# Designing a minibinder against a DUF1311 protein

How does a small protein grip a surface that water already suits? The site on this DUF1311 domain-containing protein from Gammaproteobacteria is largely helical, mixing charged and polar side chains with leucines and aromatic rings. A binder has to make up for the water it displaces from polar groups while fitting the greasy ones between them.

The target sequence is: MAGHMCVTQKNKIADEQLNTEYKKAIKRTEEEETALRQNWPNTELVSLFRSSQRAWLKFRDVECEFIGISSTPSPWQGVQVEECKLRMTIERTEYFKSVHSG

The 92-residue starting binder is: QSPLSAYNRAQTFSDPKELLAFIDRQLAELEREPPAASPRAARERALLRRLLREIRAKVERFIAKGVTDLDNYQEAELFSDVDAQAAEFLRQ

Backbone model:
């Protein structure tokens, strides 16, 4: 514990990075939607992408609470929950980078 | 065509003041519309009005806190409960 950036601070940094990559992914999705609307004018791709992010955020929070309780029901559950969120947040950020690379 | 069209447009704003202005324009437009053609159309209009008013209240709080660029967490706070209500309505 001592001598480490606490998991709360790591999560703050990871959340900021997630939002940065999310905003970039939005811009790429807007470009794709504009192109698709040339032939399919009712396309709603950006709104679907935003909705998927909201669903993922809810999933992350619930999944990490589940893992925290089921793995170590103890006073340290908060740290286990936050470490789970950190891992999932980093994975989602990397997913955004890979899905829209090109 | 659907109440989701206005809701989808609401999601495109990063500036909460612009979002608030859009919401107010949509609410004013709903007030001007002629009587609904069917009970389902009336329910759709009522749902959209409720969703817009819920988002509006949250957007005002973000503006009061000095937010000028909504992030994905703030978007989730604005729209996640609304997503569920819209999905349930569409399943009817």
């Amino acid at each position: 514990m001592a001598g480490h950036m606490c998991v709360t601070q790591k999560n703050k940094i990871a959340d900021e990075q997630l939002n940065t990559e999310y905003k970039k992914a939005i811009k790429r999705t807007e470009e794709e939607e504009t192109a698709l609307r040339q032939n399919w004018p009712n396309t709603e791709l950006v709104s679907l992408f935003r909705s998927s992010q909201r669903a993922w955020l809810k999933f992350r929070d619930v999944e990490c609470e589940f893992i925290g309780i089921s793995s170590t029901p103890s006073p340290w559950q908060g740290v286990q929950v936050e470490e789970c969120k950190l891992r999932m947040t980093i994975e989602r950020t990397e997913y955004f980078k890979s899905v829209h690379s090109g | 065509q659907s109440p989701l069209s206005a809701y989808n447009r609401a999601q495109t704003f990063s500036d909460p003041k612009e979002l608030l202005a859009f919401i107010d324009r949509q609410l004013a437009e709903l007030e001007r519309e002629p009587p609904a053609a069917s009970p389902r159309a009336a329910r759709e209009r009522a749902l959209l009005r409720r969703l817009l008013r819920e988002i509006r209240a949250k957007v005002e709080r973000f503006i009061a806190k000095g937010v000028t660029d909504l992030d994905n967490y703030q978007e989730a706070e604005l729209f996640s409960d609304v997503d569920a209500q819209a999905a349930e309505f569409l399943r009817q």

All structures and binding changes here are computed, and none is confirmed by measurement. Every swap is made in the binder, and each variant is built on, and compared with, the best design so far.

## 1. Position 11

What happens to binding when glutamine 11, in the first helix, goes to serine? It likely goes up, and the swap stays. Gln11 hydrogen-bonds to the target's Arg50 and Arg54, whereas serine only grazes them. The binder's Thr12 and Ser14 now hydrogen-bond to Arg50, so the shorter side chain may let its neighbours settle in.

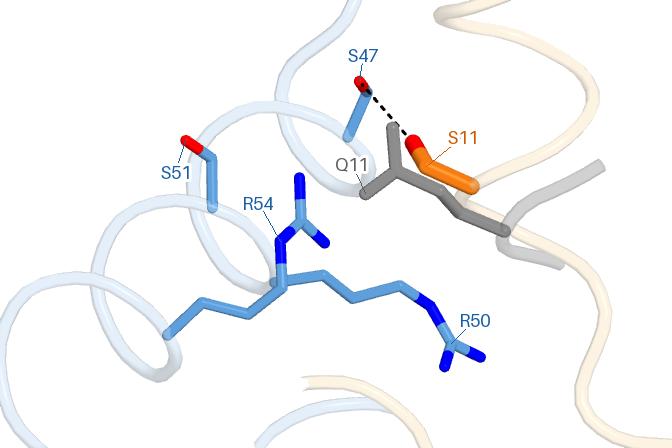
Glutamine 11 to serine near the target's Ser47, Arg50 and Arg54, with the old side chain gray, the new one orange and target residues blue. Each close-up shows one of several predicted models, with close polar atoms joined by dashes; some don't hold up in repeat predictions, and the text doesn't count them.

## 2. Position 80

A colleague suspects that serine 80 to aspartate, in the fourth helix, weakens binding. Do you agree? The prediction does, and the swap is dropped. Serine barely reaches the target's Arg54, and aspartate only skims Arg54 and Lys58. The acid finds no salt bridge, though the contacts do not explain the loss.

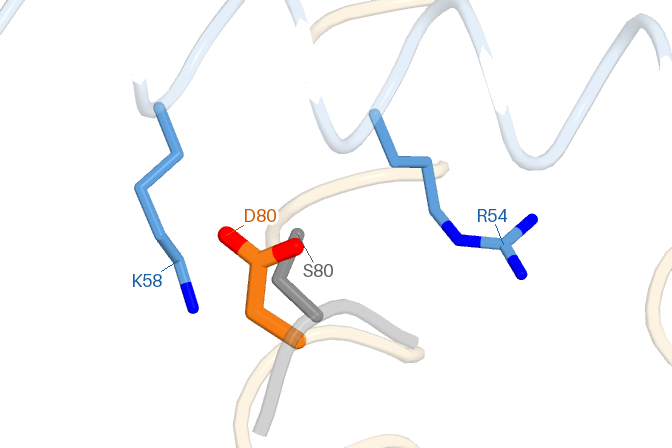
Serine 80 to aspartate beside the target's Arg54 and Lys58.

## 3. Positions 69 and 79

Is aspartate 69 to glutamate, with phenylalanine 79 to leucine, likely to make the binder stickier? No, likely less sticky, so neither stays. In the loop, Glu69 keeps the salt bridge to the target's Lys23, and in the fourth helix Leu79 still rests against Arg54. However, the binder's Leu70 and Ser14 lose their hydrogen bonds to Lys23 and Arg50, respectively. Either swap could be responsible.

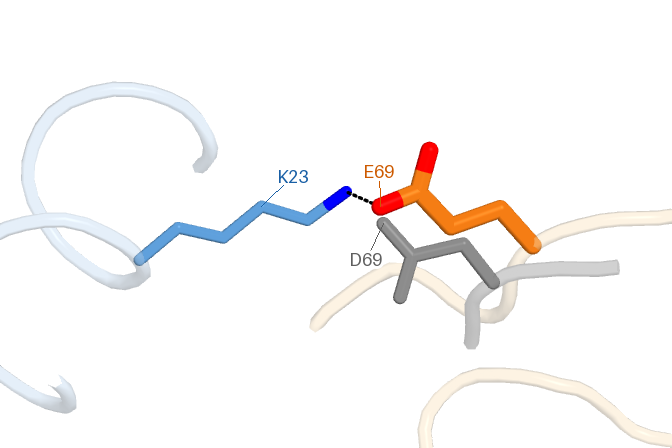
Aspartate 69 to glutamate beside the target's Lys23.

## 4. Position 79

What does phenylalanine 79 to glutamate do to binding? It likely falls sharply, and Phe79 is retained. The ring lies against the target's Arg54, while the glutamate variant has no reliable modelled pose. An acid seems a natural partner for arginine, but this spot may need a broad, flat face instead.

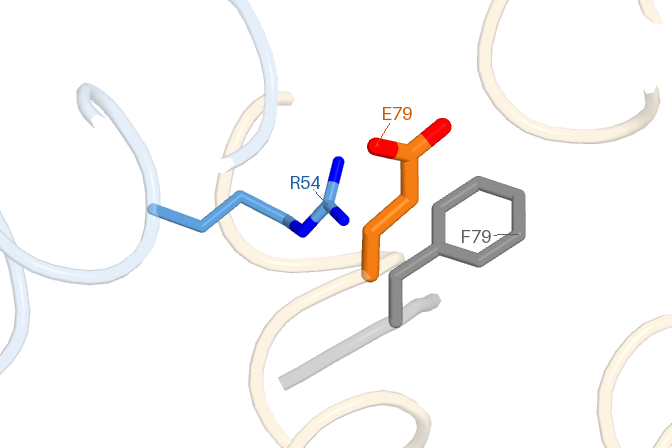
Phenylalanine 79 to glutamate near the target's Arg54, with the variant laid onto the earlier design's pose.

## 5. Positions 69 and 83

Is it true that aspartate 69 to glutamate, with aspartate 83 to serine, binds more poorly? Yes, far more poorly by prediction, and both are discarded. The aspartates form salt bridges with the target's Lys23 and Arg54, respectively. Serine cannot supply that charge, but with two swaps and no trustworthy pose, the cause stays uncertain.

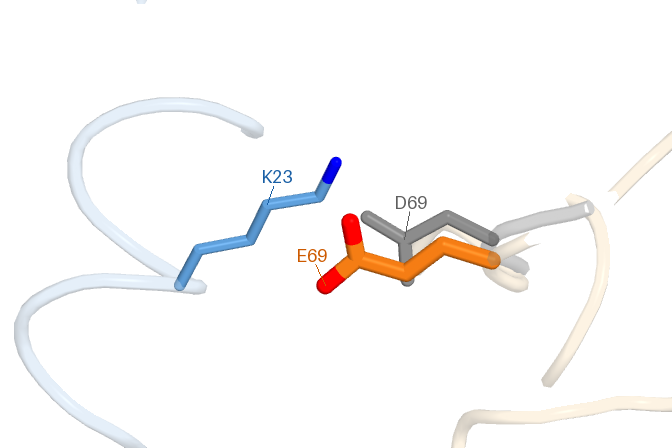
Aspartate 69 to glutamate near the target's Lys23.

## 6. Position 14

Would serine 14 to aspartate, in the loop after the first helix, make the binder stickier? Yes, likely stickier, and it is carried forward. Serine hydrogen-bonds to the target's Arg50, while aspartate forms salt bridges with both Arg50 and Lys23. A negative charge plausibly suits the gap between these positive side chains.

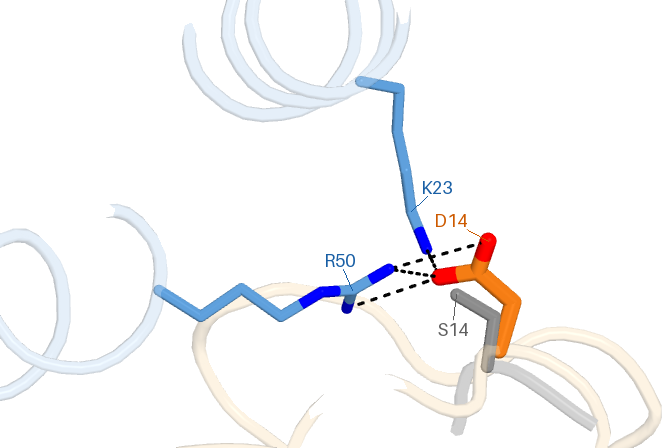
Serine 14 to aspartate with the target's Lys23 and Arg50.

## 7. Positions 14 and 72

What happens with aspartate 14 to glutamate plus asparagine 72 to valine? Binding likely goes down, and neither is kept. Glu14 preserves the salt bridges. In the fourth helix, Val72 gives up asparagine's side-chain hydrogen bonds to the target's Asn19 and Gln53 and no longer reaches Leu57. Valine may cover too little to repay that loss, though its effect is not isolated.

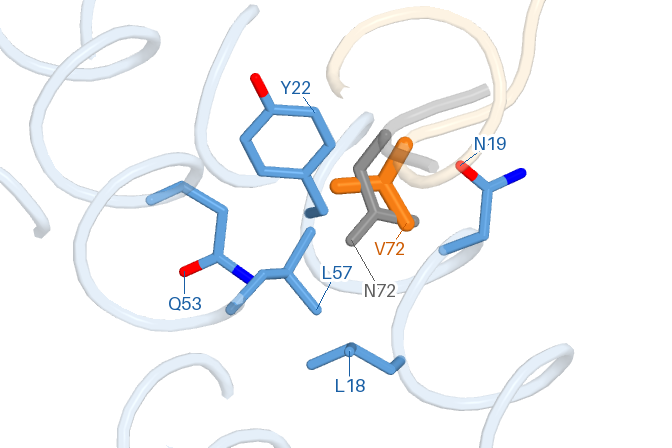
Asparagine 72 to valine among the target's Leu18, Asn19, Tyr22, Gln53 and Leu57.

## 8. Position 31

Suppose a colleague expects glutamate 31 to aspartate to weaken binding. Would you? Predicted binding is comparable, so Glu31 remains. This second-helix position makes no lasting contact with the target in either form, and the swap preserves its charge.

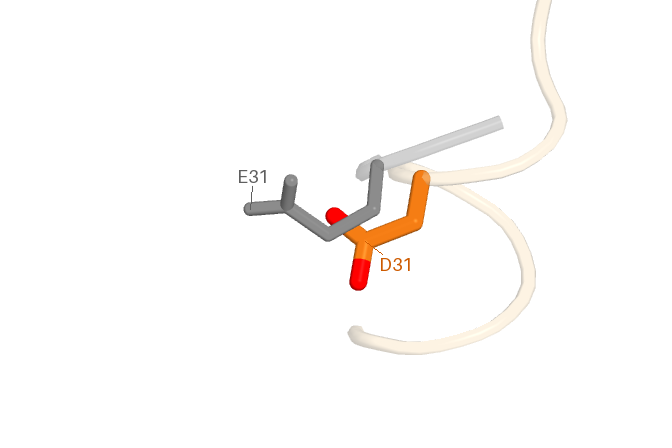
Glutamate 31 to aspartate, with no target residue close enough to draw.

## 9. Positions 71 and 72

Is aspartate 71 to threonine, with asparagine 72 to phenylalanine, likely to tighten the grip? Yes, predicted binding improves, and both stay. Thr71, in the loop, packs against the target's Asn19, which aspartate hardly touches. Phe72 keeps the backbone hydrogen bond to Asn19 and spreads across Leu18, Tyr22, Gln53, Arg54, Trp56 and Leu57. A large ring may fill this partly greasy patch as valine cannot, but the credit belongs to the pair.

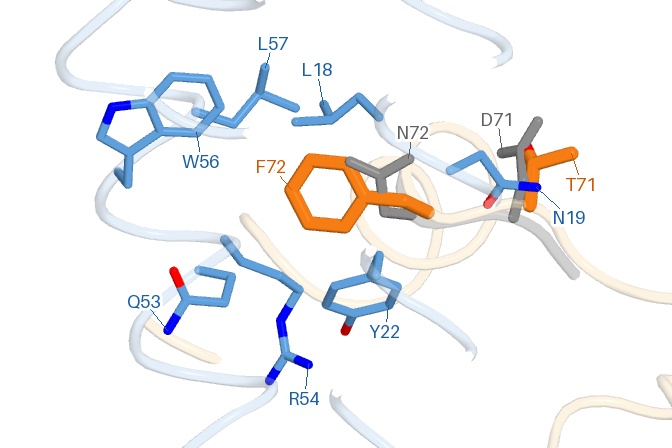
Asparagine 72 to phenylalanine and aspartate 71 to threonine, with the target's Leu18, Asn19, Tyr22, Gln53, Arg54, Trp56 and Leu57.

## 10. Position 84

How does binding respond to alanine 84 to glutamate? It likely stays put, and Ala84 remains. Alanine has no steady partner, while glutamate reaches from the fourth helix to form a salt bridge with the target's Lys58. At the edge of the site, water may serve both charges about as well.

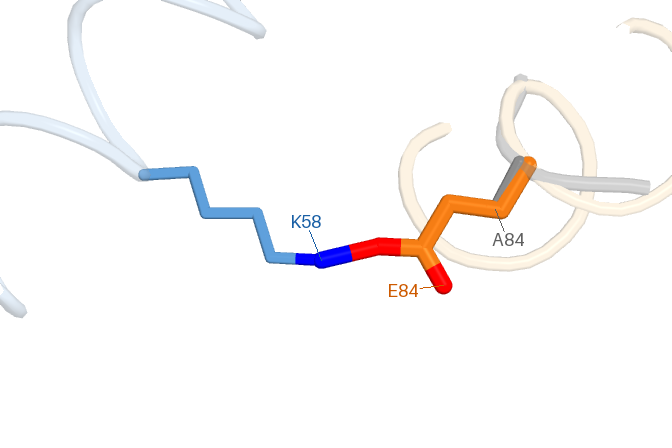
Alanine 84 to glutamate beside the target's Lys58.

## 11. Positions 75 and 80

Does glutamate 75 to aspartate, with serine 80 to leucine, bind more poorly, as a colleague supposes? Yes, predicted binding is much weaker, and both are dropped. Glu75, in the fourth helix, hydrogen-bonds to the target's Tyr22 and forms salt bridges with Arg50 and Arg54, while Ser80 scarcely touches the target. Aspartate may fall short, or leucine may crowd the interface; no dependable pose emerges to settle it.

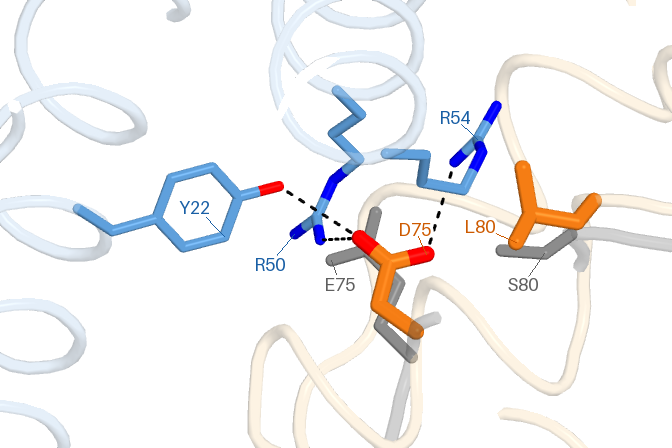
Glutamate 75 to aspartate and serine 80 to leucine near the target's Tyr22, Arg50 and Arg54.

## 12. Positions 73 and 75

Will tyrosine 73 to lysine, with glutamate 75 to tyrosine, make the binder stickier? No, likely far less sticky, so the pair is set aside. Lys73 trades a hydrogen bond to the target's Asp15 for a salt bridge, loses packing against Leu18 and Leu57, and sits near the like-charged Arg60. Tyr75 leans on Arg50 but loses glutamate's salt bridges and its hydrogen bond to Tyr22.

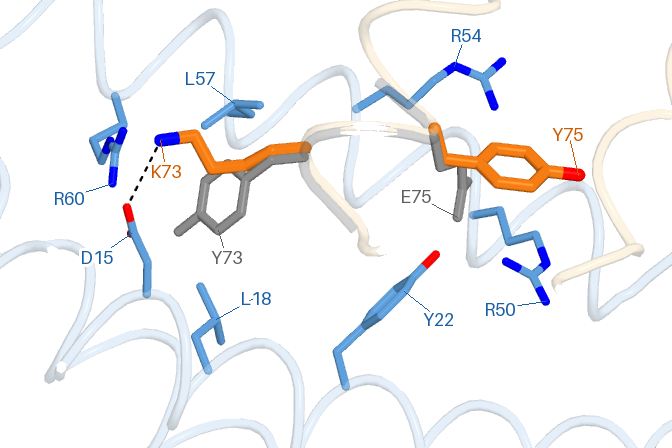
Tyrosine 73 to lysine and glutamate 75 to tyrosine, with the target's Asp15, Leu18, Tyr22, Arg50, Arg54, Leu57 and Arg60.

## 13. Position 73

What happens with tyrosine 73 to lysine alone? Binding likely holds steady, and the best design so far is unchanged. The salt bridge to the target's Asp15 may offset the lost packing and the repulsion from Arg60. This points to the swap at 75 as the main cost in the previous variant.

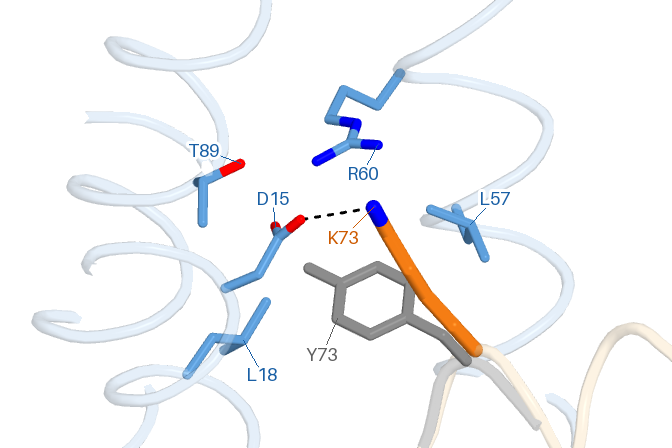
Tyrosine 73 to lysine near the target's Asp15, Leu18, Leu57 and Arg60.

## 14. Positions 5 and 83

Would you side with a colleague who thinks serine 5 to tyrosine, with aspartate 83 to serine, weakens binding? The prediction does, by a wide margin, and neither is adopted. Position 5, in the first helix, only brushes the target's Glu44 either way. Ser83 loses the salt bridge to Arg54, and the binder's Asn8 loses its hydrogen bond to Glu44. Ser83 again accompanies a large drop, but again has a partner swap.

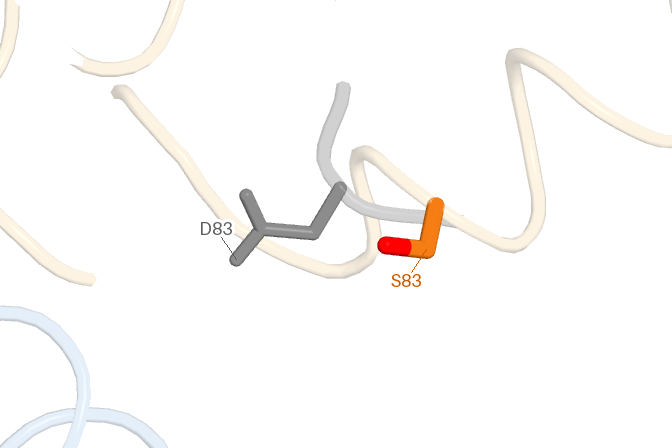
Aspartate 83 to serine, with the old binder laid onto the new pose and no target residue close enough to draw.

## 15. Positions 12 and 83

Is threonine 12 to tyrosine, with aspartate 83 to glutamate, likely to add stickiness? No, predicted binding drops steeply, and both are discarded. Tyr12 gains a hydrogen bond to the target's Glu44 but loses threonine's packing against Val46 and backbone hydrogen bond to Arg50. Glu83 keeps the salt bridge to Arg54. The bulky ring may unseat the first helix, although the longer acid could also contribute.

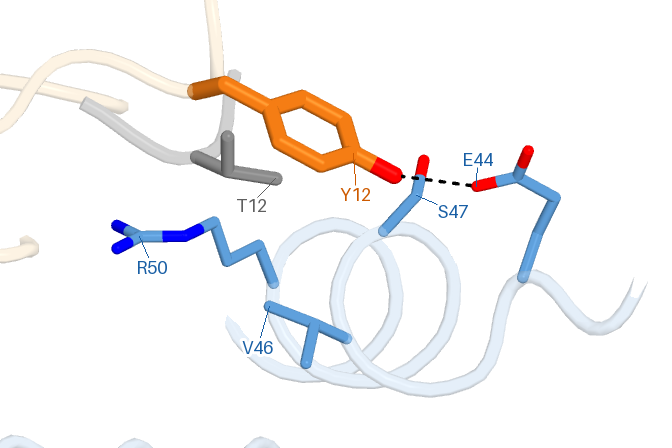
Threonine 12 to tyrosine near the target's Glu44, Val46, Ser47 and Arg50.

## 16. Positions 73 and 82

What becomes of binding with tyrosine 73 to lysine plus valine 82 to alanine? It likely goes up, and both are carried forward. Lys73 again replaces tyrosine's packing with a salt bridge to the target's Asp15, close to Arg60. Since lysine alone changes little, Ala82 seems to matter, by itself or in combination. Yet this fourth-helix position has no steady target contact before or after, so the contacts leave the gain unexplained.

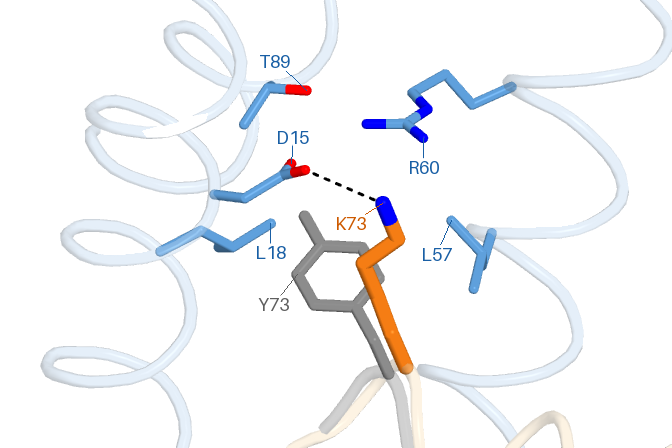
Tyrosine 73 to lysine near the target's Asp15, Leu18, Leu57 and Arg60.

## 17. Position 7

Is it true that tyrosine 7 to leucine binds more poorly? No, predicted binding is comparable, and Tyr7 stays. Neither side chain holds a contact with the target from this first-helix position. Elsewhere, the binder's Ala76 gains packing against Arg54 while Asn8 loses packing against Glu44.

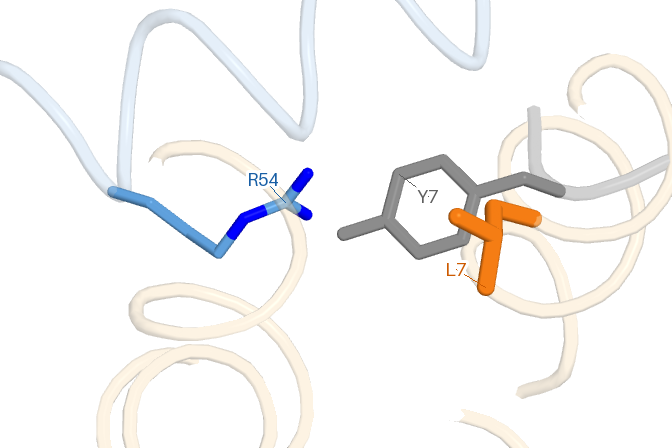
Tyrosine 7 to leucine, with the target's Arg54.

## What this target wants from a binder

The best design overall is variant 16, carrying Ser11, Asp14, Thr71, Phe72, Lys73 and Ala82. It is predicted to bind far better than the start, with a confidently modelled interface.

Its sequence is: QSPLSAYNRASTFDDPKELLAFIDRQLAELEREPPAASPRAARERALLRRLLREIRAKVERFIAKGVTDLTFKQEAELFSDADAQAAEFLRQ

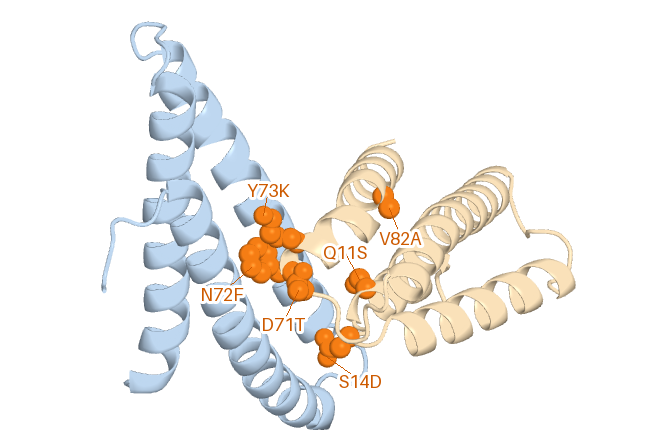
The final complex, with the target pale blue, the binder pale orange and side chains that differ from the start as orange spheres.

The predictions favor well-placed acids facing the target's basic residues: Asp14 between Lys23 and Arg50, Asp69 at Lys23, Glu75 at Arg50 and Tyr22, and Asp83 at Arg54. They also favor aromatic packing, with Phe72, beside Thr71, covering the target's Leu18, Tyr22 and Leu57, and Phe79 lying against Arg54. Small side chains at binder positions 11 and 12 appear to suit the surface around the target's Val46 to Arg50. Position 73 accepts tyrosine or lysine opposite the target's Asp15, with lysine coming out ahead alongside Ala82.

The predictions disfavor acids at binder positions 79 and 80, and extra charge at 84 gains nothing evident. Variants that lengthen Asp14, Asp69 or Asp83, remove the charge at 83, replace Glu75 or enlarge Thr12 all fare worse, though each includes a second swap. Charge appears to help here only when the side chain's length and position also fit.